Engineer: What surface of the target does the binder cover?

Analyst: A patch of helices and loops, mixing hydrophobic and polar side chains, on a DUF4936 family protein from Aquabacterium sp. Nothing here is measured: every structure and effect comes from computational prediction.

Engineer: The target sequence, possibly a single domain, is: MANHRSLFIYYRVDADKVVPAHQAVARVQHALQRSVPGLQARLMRRSDGVQAGMTTQTWMEVYEHPQGIDPVWMQLLQEQVACLPAGLLGERHCETFEDMPALEFDAPR

The starting minibinder, our first template, is: GIYLYYVPAVSDLSPAEALRRAGERLRGAGYRRARVLASRNGDRWAVLVRDPSVTDEDRERVRREIEEALR

Co-folded model of the target and the binder:
């Protein structure tokens, strides 16, 4: 049985682009969730990067699906992001993580 | 619109064969501009369908056509 997997995508966003970037990414995530039933999507940012005077923020998108991380909806996500204005988001870094196997501390001997 | 379907992988098909079968079936069912991608995920196919004429109301019908195409 395969472990649960999560897709993490992170990048920098210029402070003067936060509003349009937030709207664009939210629209992409909404459309993707309509296309892919059961897809869970989150958009987060580093909390220590939002203080006054900061020139950029670091954002994290998180995606999960009960059926796993499939190339077909990953490709759809990439295509939709590619349609965004150049420079709206920093370089996107993608990493896939999976749950470590559950440990049973009171296991029978 | 654009919709992802998960259907059982009954027959032993390559992704190219699954794509062709699903596409031909959907175009024959009236979704004449259907473009399909298919990826094997264990005992099922992940099938992405792109066709402007496929709406939310069509989703279950399209799922059934894909299931039959990939039996």
């Amino acid at each position: 049985m395969a472990n649960h997997r999560s897709l993490f995508i992170y990048y920098r966003v210029d402070a003067d682009k936060v509003v349009p970037a937030h709207q664009a990414v939210a629209r992409v995530q909404h459309a993707l969730q309509r296309s892919v039933p059961g897809l869970q999507a989150r958009l987060m940012r580093r909390s220590d990067g939002v203080q006054a005077g900061m020139t950029t923020q670091t954002w994290m998108e998180v995606y999960e699906h009960p059926q796993g991380i499939d190339p077909v909806w990953m490709q759809l996500l990439q295509e939709q992001v590619a349609c965004l204005p150049a420079g709206l988001l920093g370089e996107r870094h993608c990493e896939t993580f999976e749950d470590m196997p559950a440990l049973e501390f009171d296991a029978p001997r | 619109g654009i919709y992802l379907y998960y259907v059982p992988a009954v027959s032993d098909l390559s992704p190219a064969e699954a794509l062709r079968r699903a596409g031909e079936r959907l175009r024959g069912a009236g979704y004449r501009r259907a473009r399909v991608l298919a990826s094997r995920n264990g005992d099922r196919w992940a099938v992405l369908v792109r066709d402007p004429s496929v709406t939310d109301e069509d989703r279950e019908r399209v799922r059934r056509e894909i299931e039959e195409a990939l039996r």

How do they meet?

Analyst: The binder's first strand hydrogen-bonds to target Ser35 and lies against Val36, His65, Gln67, Asp70, Trp73 and Leu76. Its other strands also meet the target, and salt bridges reach target Arg34 and Glu79.

Engineer: What about tyrosine in place of Leu4, on that first strand?

Analyst: The variant is inferior by the score. Tyrosine keeps leucine's contacts with target Ser35, Val36 and Trp73, adding Val72 and a hydrogen bond to Asp70. But binder Tyr6 loses His65 and Asp70, suggesting that the new ring competes with it.

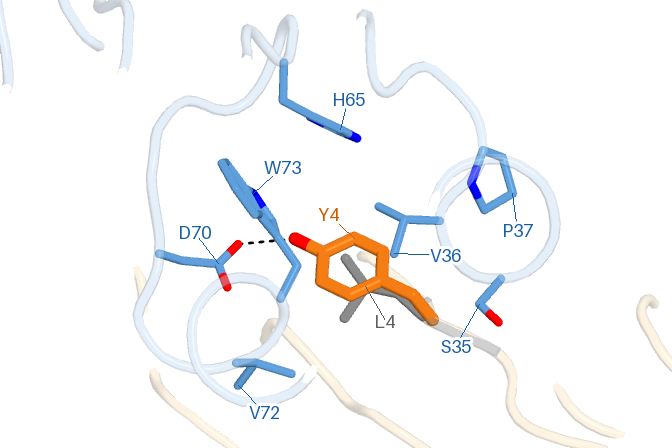
Tyrosine in place of Leu4 near target Val36, Asp70 and Trp73, with the old side chain gray, the new one orange and target residues blue. Throughout, dashed lines are the polar contacts of just the one model drawn; the text counts only contacts that most of the models share.

Engineer: And leucine in place of Ala38, on the second strand?

Analyst: It is predicted to be neutral. Either side chain only grazes target Val72, so the added bulk finds little to grip. The template stays.

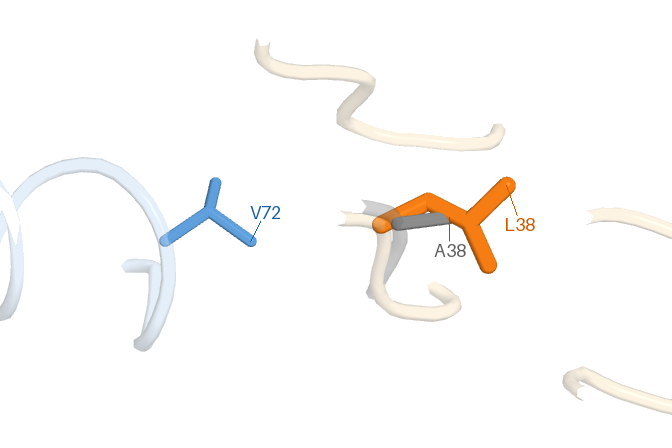
Leucine in place of Ala38, with target Val72.

Engineer: Glutamine in place of Ile2, on the first strand?

Analyst: Predicted binding is reduced. The backbone hydrogen bond to target Ser35 survives, but both this position and binder Leu48 lose contact with target Leu76. A polar amide is probably a poor partner for that leucine.

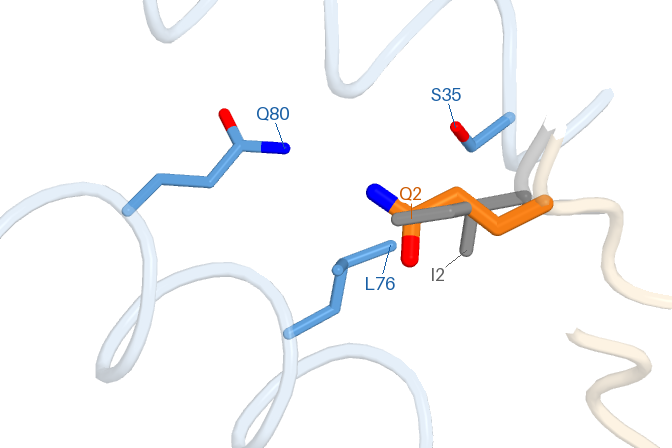
Glutamine in place of Ile2, with target Ser35 and Leu76.

Engineer: Valine in place of Leu4?

Analyst: This is predicted to stabilize the complex, and it becomes the template. Valine keeps target Ser35 and Val36 but gives up Trp73. Binder Ser39 now meets target Pro71, Leu48 shifts from Leu76 to Val72, and Tyr6 and Asn41 lose contacts with Asp70. A compact, beta-branched residue suits a strand and may let the sheet settle better.

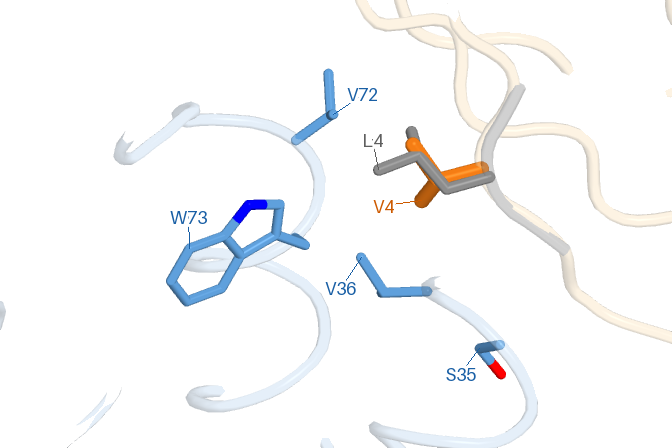
Valine in place of Leu4, with target Ser35, Val36, Val72 and Trp73.

Engineer: What about leucine in place of Val4, alanine in place of Ser39 and serine in place of Thr55?

Analyst: Together they are predicted to be strongly deleterious. Leucine reaches target Val72 and Trp73, but position 39, on the second strand, loses Pro71, and binder Ala46 trades Asp70 for Val72. Loop position 55 has no lasting contact either way. The blame cannot be apportioned.

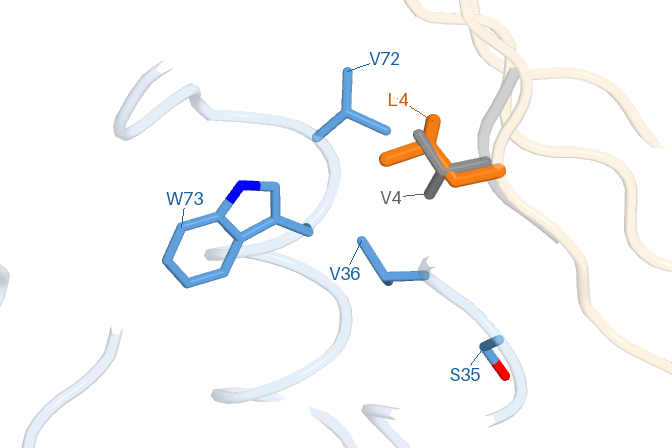
Leucine in place of Val4, with target Val36, Val72 and Trp73.

Engineer: Tryptophan in place of Val4?

Analyst: It is predicted to diminish binding sharply. The indole adds contacts with target His65, Gln67, Asp70, Val72 and Trp73, yet binder Tyr6 loses His65 and binder Arg44 loses contacts with Gln67. As with tyrosine, a large ring seems to gain at its neighbours' expense.

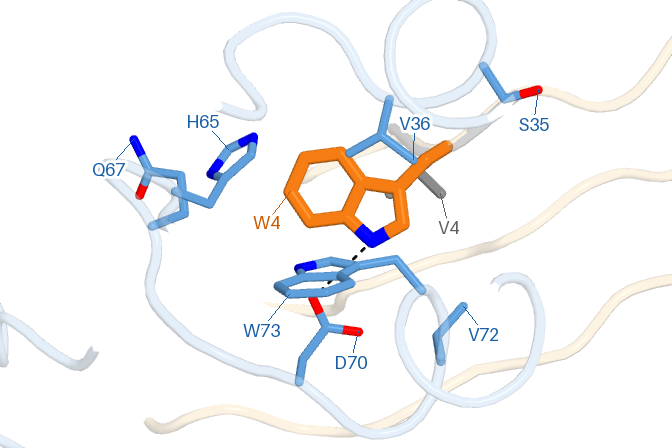
Tryptophan in place of Val4, with target His65, Gln67, Asp70 and Trp73.

Engineer: Leucine in place of Val4, glycine in place of Ser11 and leucine in place of Ser39?

Analyst: The combination is far inferior by the score. Both leucines add contact with target Val72, and Leu4 reaches Trp73, while loop position 11 stays out of the interface. Binder Arg44 loses contacts with Gln67, and Ala46 with Asp70. Crowding is plausible, though no single substitution is isolated.

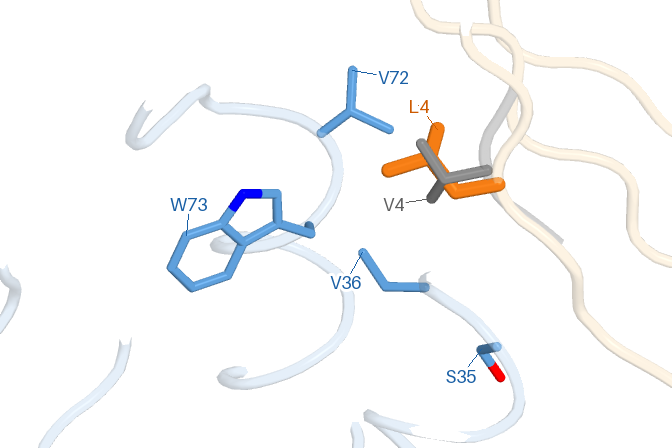
Leucine in place of Val4, with target Ser35, Val36, Val72 and Trp73.

Engineer: On the third strand, what of histidine in place of Arg44, phenylalanine in place of Leu48 and alanine in place of Arg50?

Analyst: Predicted binding is greatly reduced, and the binder cannot be placed reliably. In the template, Arg44 hydrogen-bonds to target Gln67, Leu48 rests on Val72, and Arg50 forms a salt bridge with Glu79. Removing both long, charged side chains may matter, but their effects cannot be separated from the phenylalanine's.

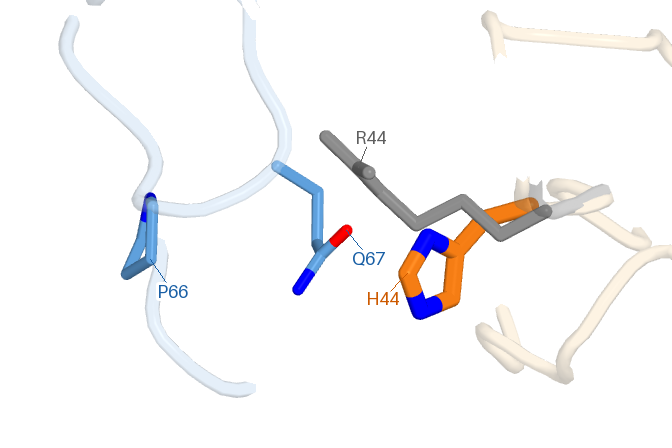
Histidine in place of Arg44, with target Pro66 and Gln67.

Engineer: Asparagine in place of Tyr6?

Analyst: That is predicted to destabilize the complex severely. Tyrosine lies against both His65 and Gln67 in the target loop, whereas asparagine touches only Gln67. It is probably too short to span the pair.

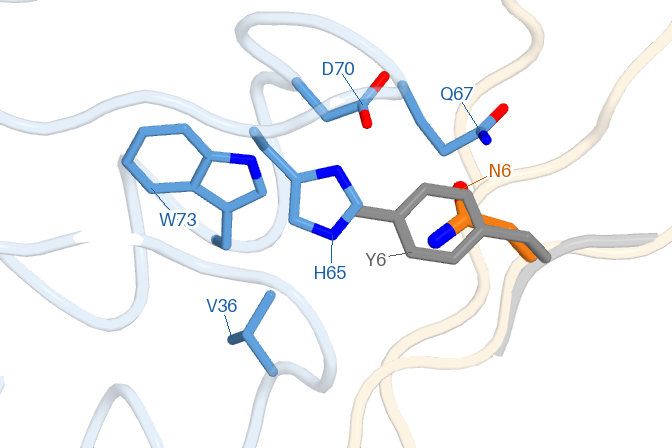
Asparagine in place of Tyr6, with target His65 and Gln67.

Engineer: Lysine in place of Leu37, on the second strand?

Analyst: Predicted binding is essentially unchanged. Leucine merely brushes target Val72 and Gln75, while lysine hydrogen-bonds to Gln75 and forms a salt bridge with Glu79. Those bonds may only repay the cost of shedding water and fixing a flexible chain. The template keeps leucine.

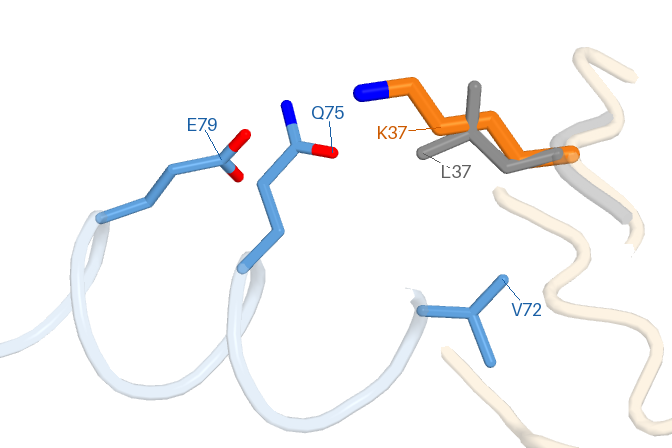
Lysine in place of Leu37, with target Val72, Gln75 and Glu79.

Engineer: Histidine in place of Asp56, on the second helix?

Analyst: The substitution is predicted to be neutral, and is not kept. The salt bridge with target Arg34 goes, as does the hydrogen bond from binder Arg59 to that residue's backbone. These links apparently contribute little.

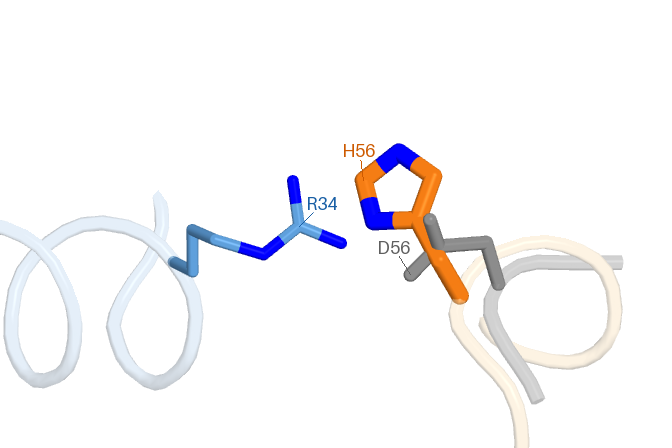
Histidine in place of Asp56, with target Arg34.

Engineer: Leucine in place of Tyr6?

Analyst: It is predicted to be highly deleterious. Like asparagine, leucine keeps target Gln67 and loses His65. Hydrophobicity alone does not seem to replace the ring's reach and flat face.

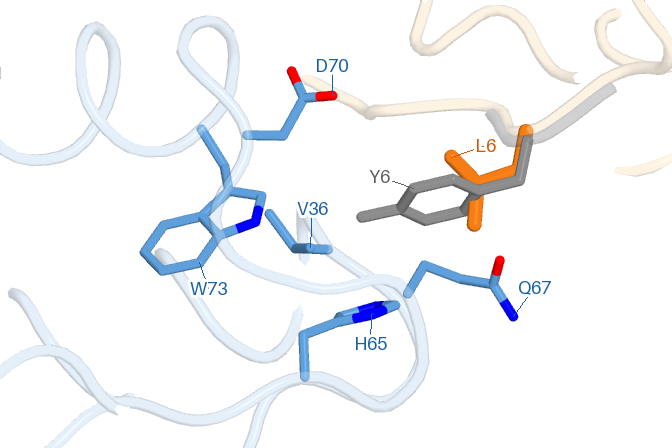
Leucine in place of Tyr6, with target His65 and Gln67.

Engineer: Isoleucine in place of Tyr6, phenylalanine in place of Leu37 and glycine in place of Asn41?

Analyst: Predicted binding is much reduced, with no dependable arrangement of the two proteins. Gone are the ring against target His65 and the asparagine that hydrogen-bonds to the backbone of Gln67. Losing tyrosine could suffice, judging by its single substitutions, but the other changes may contribute.

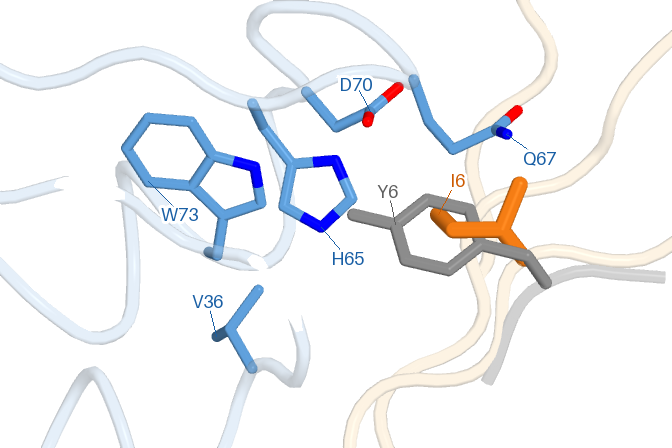
Isoleucine in place of Tyr6, overlaid on the template's pose, with target His65 and Gln67.

Engineer: Alanine in place of Val4?

Analyst: This variant is inferior by the score. Alanine keeps target Ser35 and Val36, and other binder residues gain hydrophobic contacts, although Arg44 no longer lies against Gln67. The contacts hardly explain the result; a methyl group may underfill the space or support the strand less well.

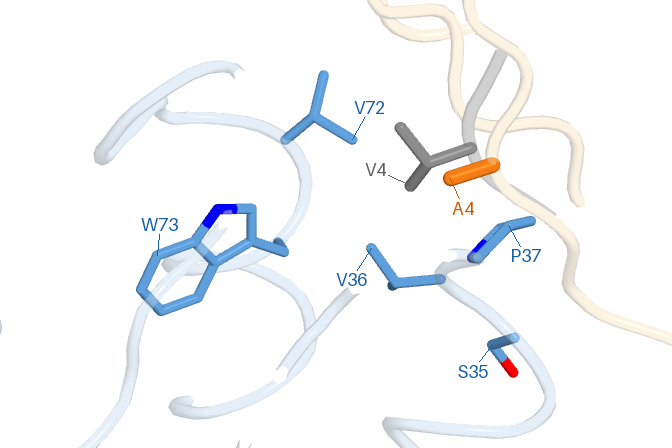
Alanine in place of Val4, with target Ser35 and Val36.

Engineer: Valine in place of Tyr6?

Analyst: It is predicted to diminish binding greatly, leaving the binder's position uncertain. There are no trustworthy new contacts to compare, but valine presumably cannot span target His65 and Gln67 as tyrosine does.

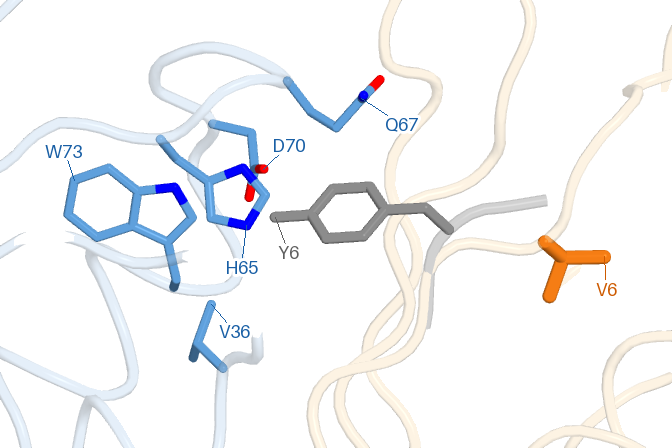
Valine in place of Tyr6, with target His65 and Gln67.

Engineer: Serine in place of Gly1, glutamate in place of Pro15 and arginine in place of Leu37?

Analyst: The set is predicted to boost binding, and all three are carried forward. Arginine hydrogen-bonds to target Gln75 and pairs with Glu79. Position 1, on the first strand, and position 15, on the first helix, make no lasting target contact. Binder Tyr3 gains Ser35 and Pro37, Tyr6 gains a hydrogen bond to His65, and the Arg34 links disappear. Lysine made the same contacts as arginine without predicted benefit, so arginine alone cannot be credited.

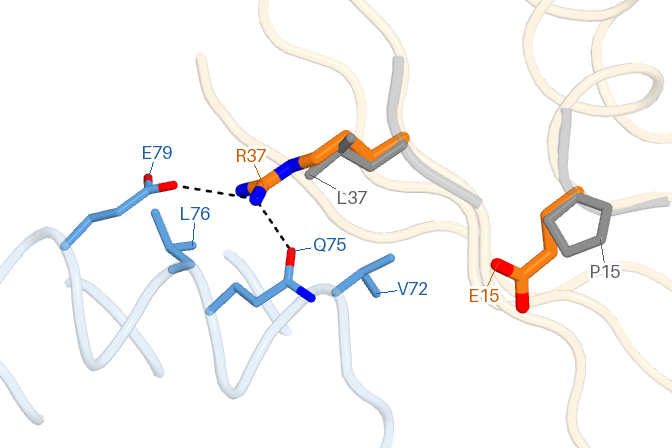
Arginine in place of Leu37 and glutamate in place of Pro15, with target Val72, Gln75, Leu76 and Glu79.

Engineer: Which design is best overall?

Analyst: That one, carrying Ser1, Val4, Glu15 and Arg37. It is far superior to the start by the score, and its interface is predicted with confidence. Its sequence is: SIYVYYVPAVSDLSEAEALRRAGERLRGAGYRRARVRASRNGDRWAVLVRDPSVTDEDRERVRREIEEALR

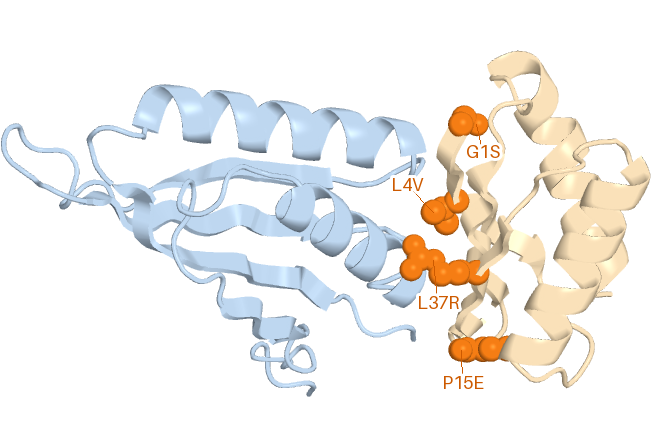
The final complex, with the target pale blue, the binder pale orange and side chains that differ from the start as orange spheres.

Engineer: So what does this target want from a binder?

Analyst: The predictions favor a strand hydrogen-bonded to target Ser35, with hydrophobic Ile2 against Leu76, compact Val4 against Val36 and Val72, and Tyr6 across His65 and Gln67.

Around that strand, the best model has binder Asn41 and Arg44 hydrogen-bonding to target Gln67, Leu48 covering Val72 and Leu76, and Arg37 and Arg50 pairing with Glu79. Support for these is weaker, since those residues change only in groups or, at position 37, alone without predicted gain. Links to target Arg34 appear dispensable.

The predictions argue against glutamine at binder position 2, either a large ring or alanine at position 4, and smaller, nonaromatic residues at position 6. They also disfavor extra contacts that displace the binder's hold on the target loop at His65 and Gln67.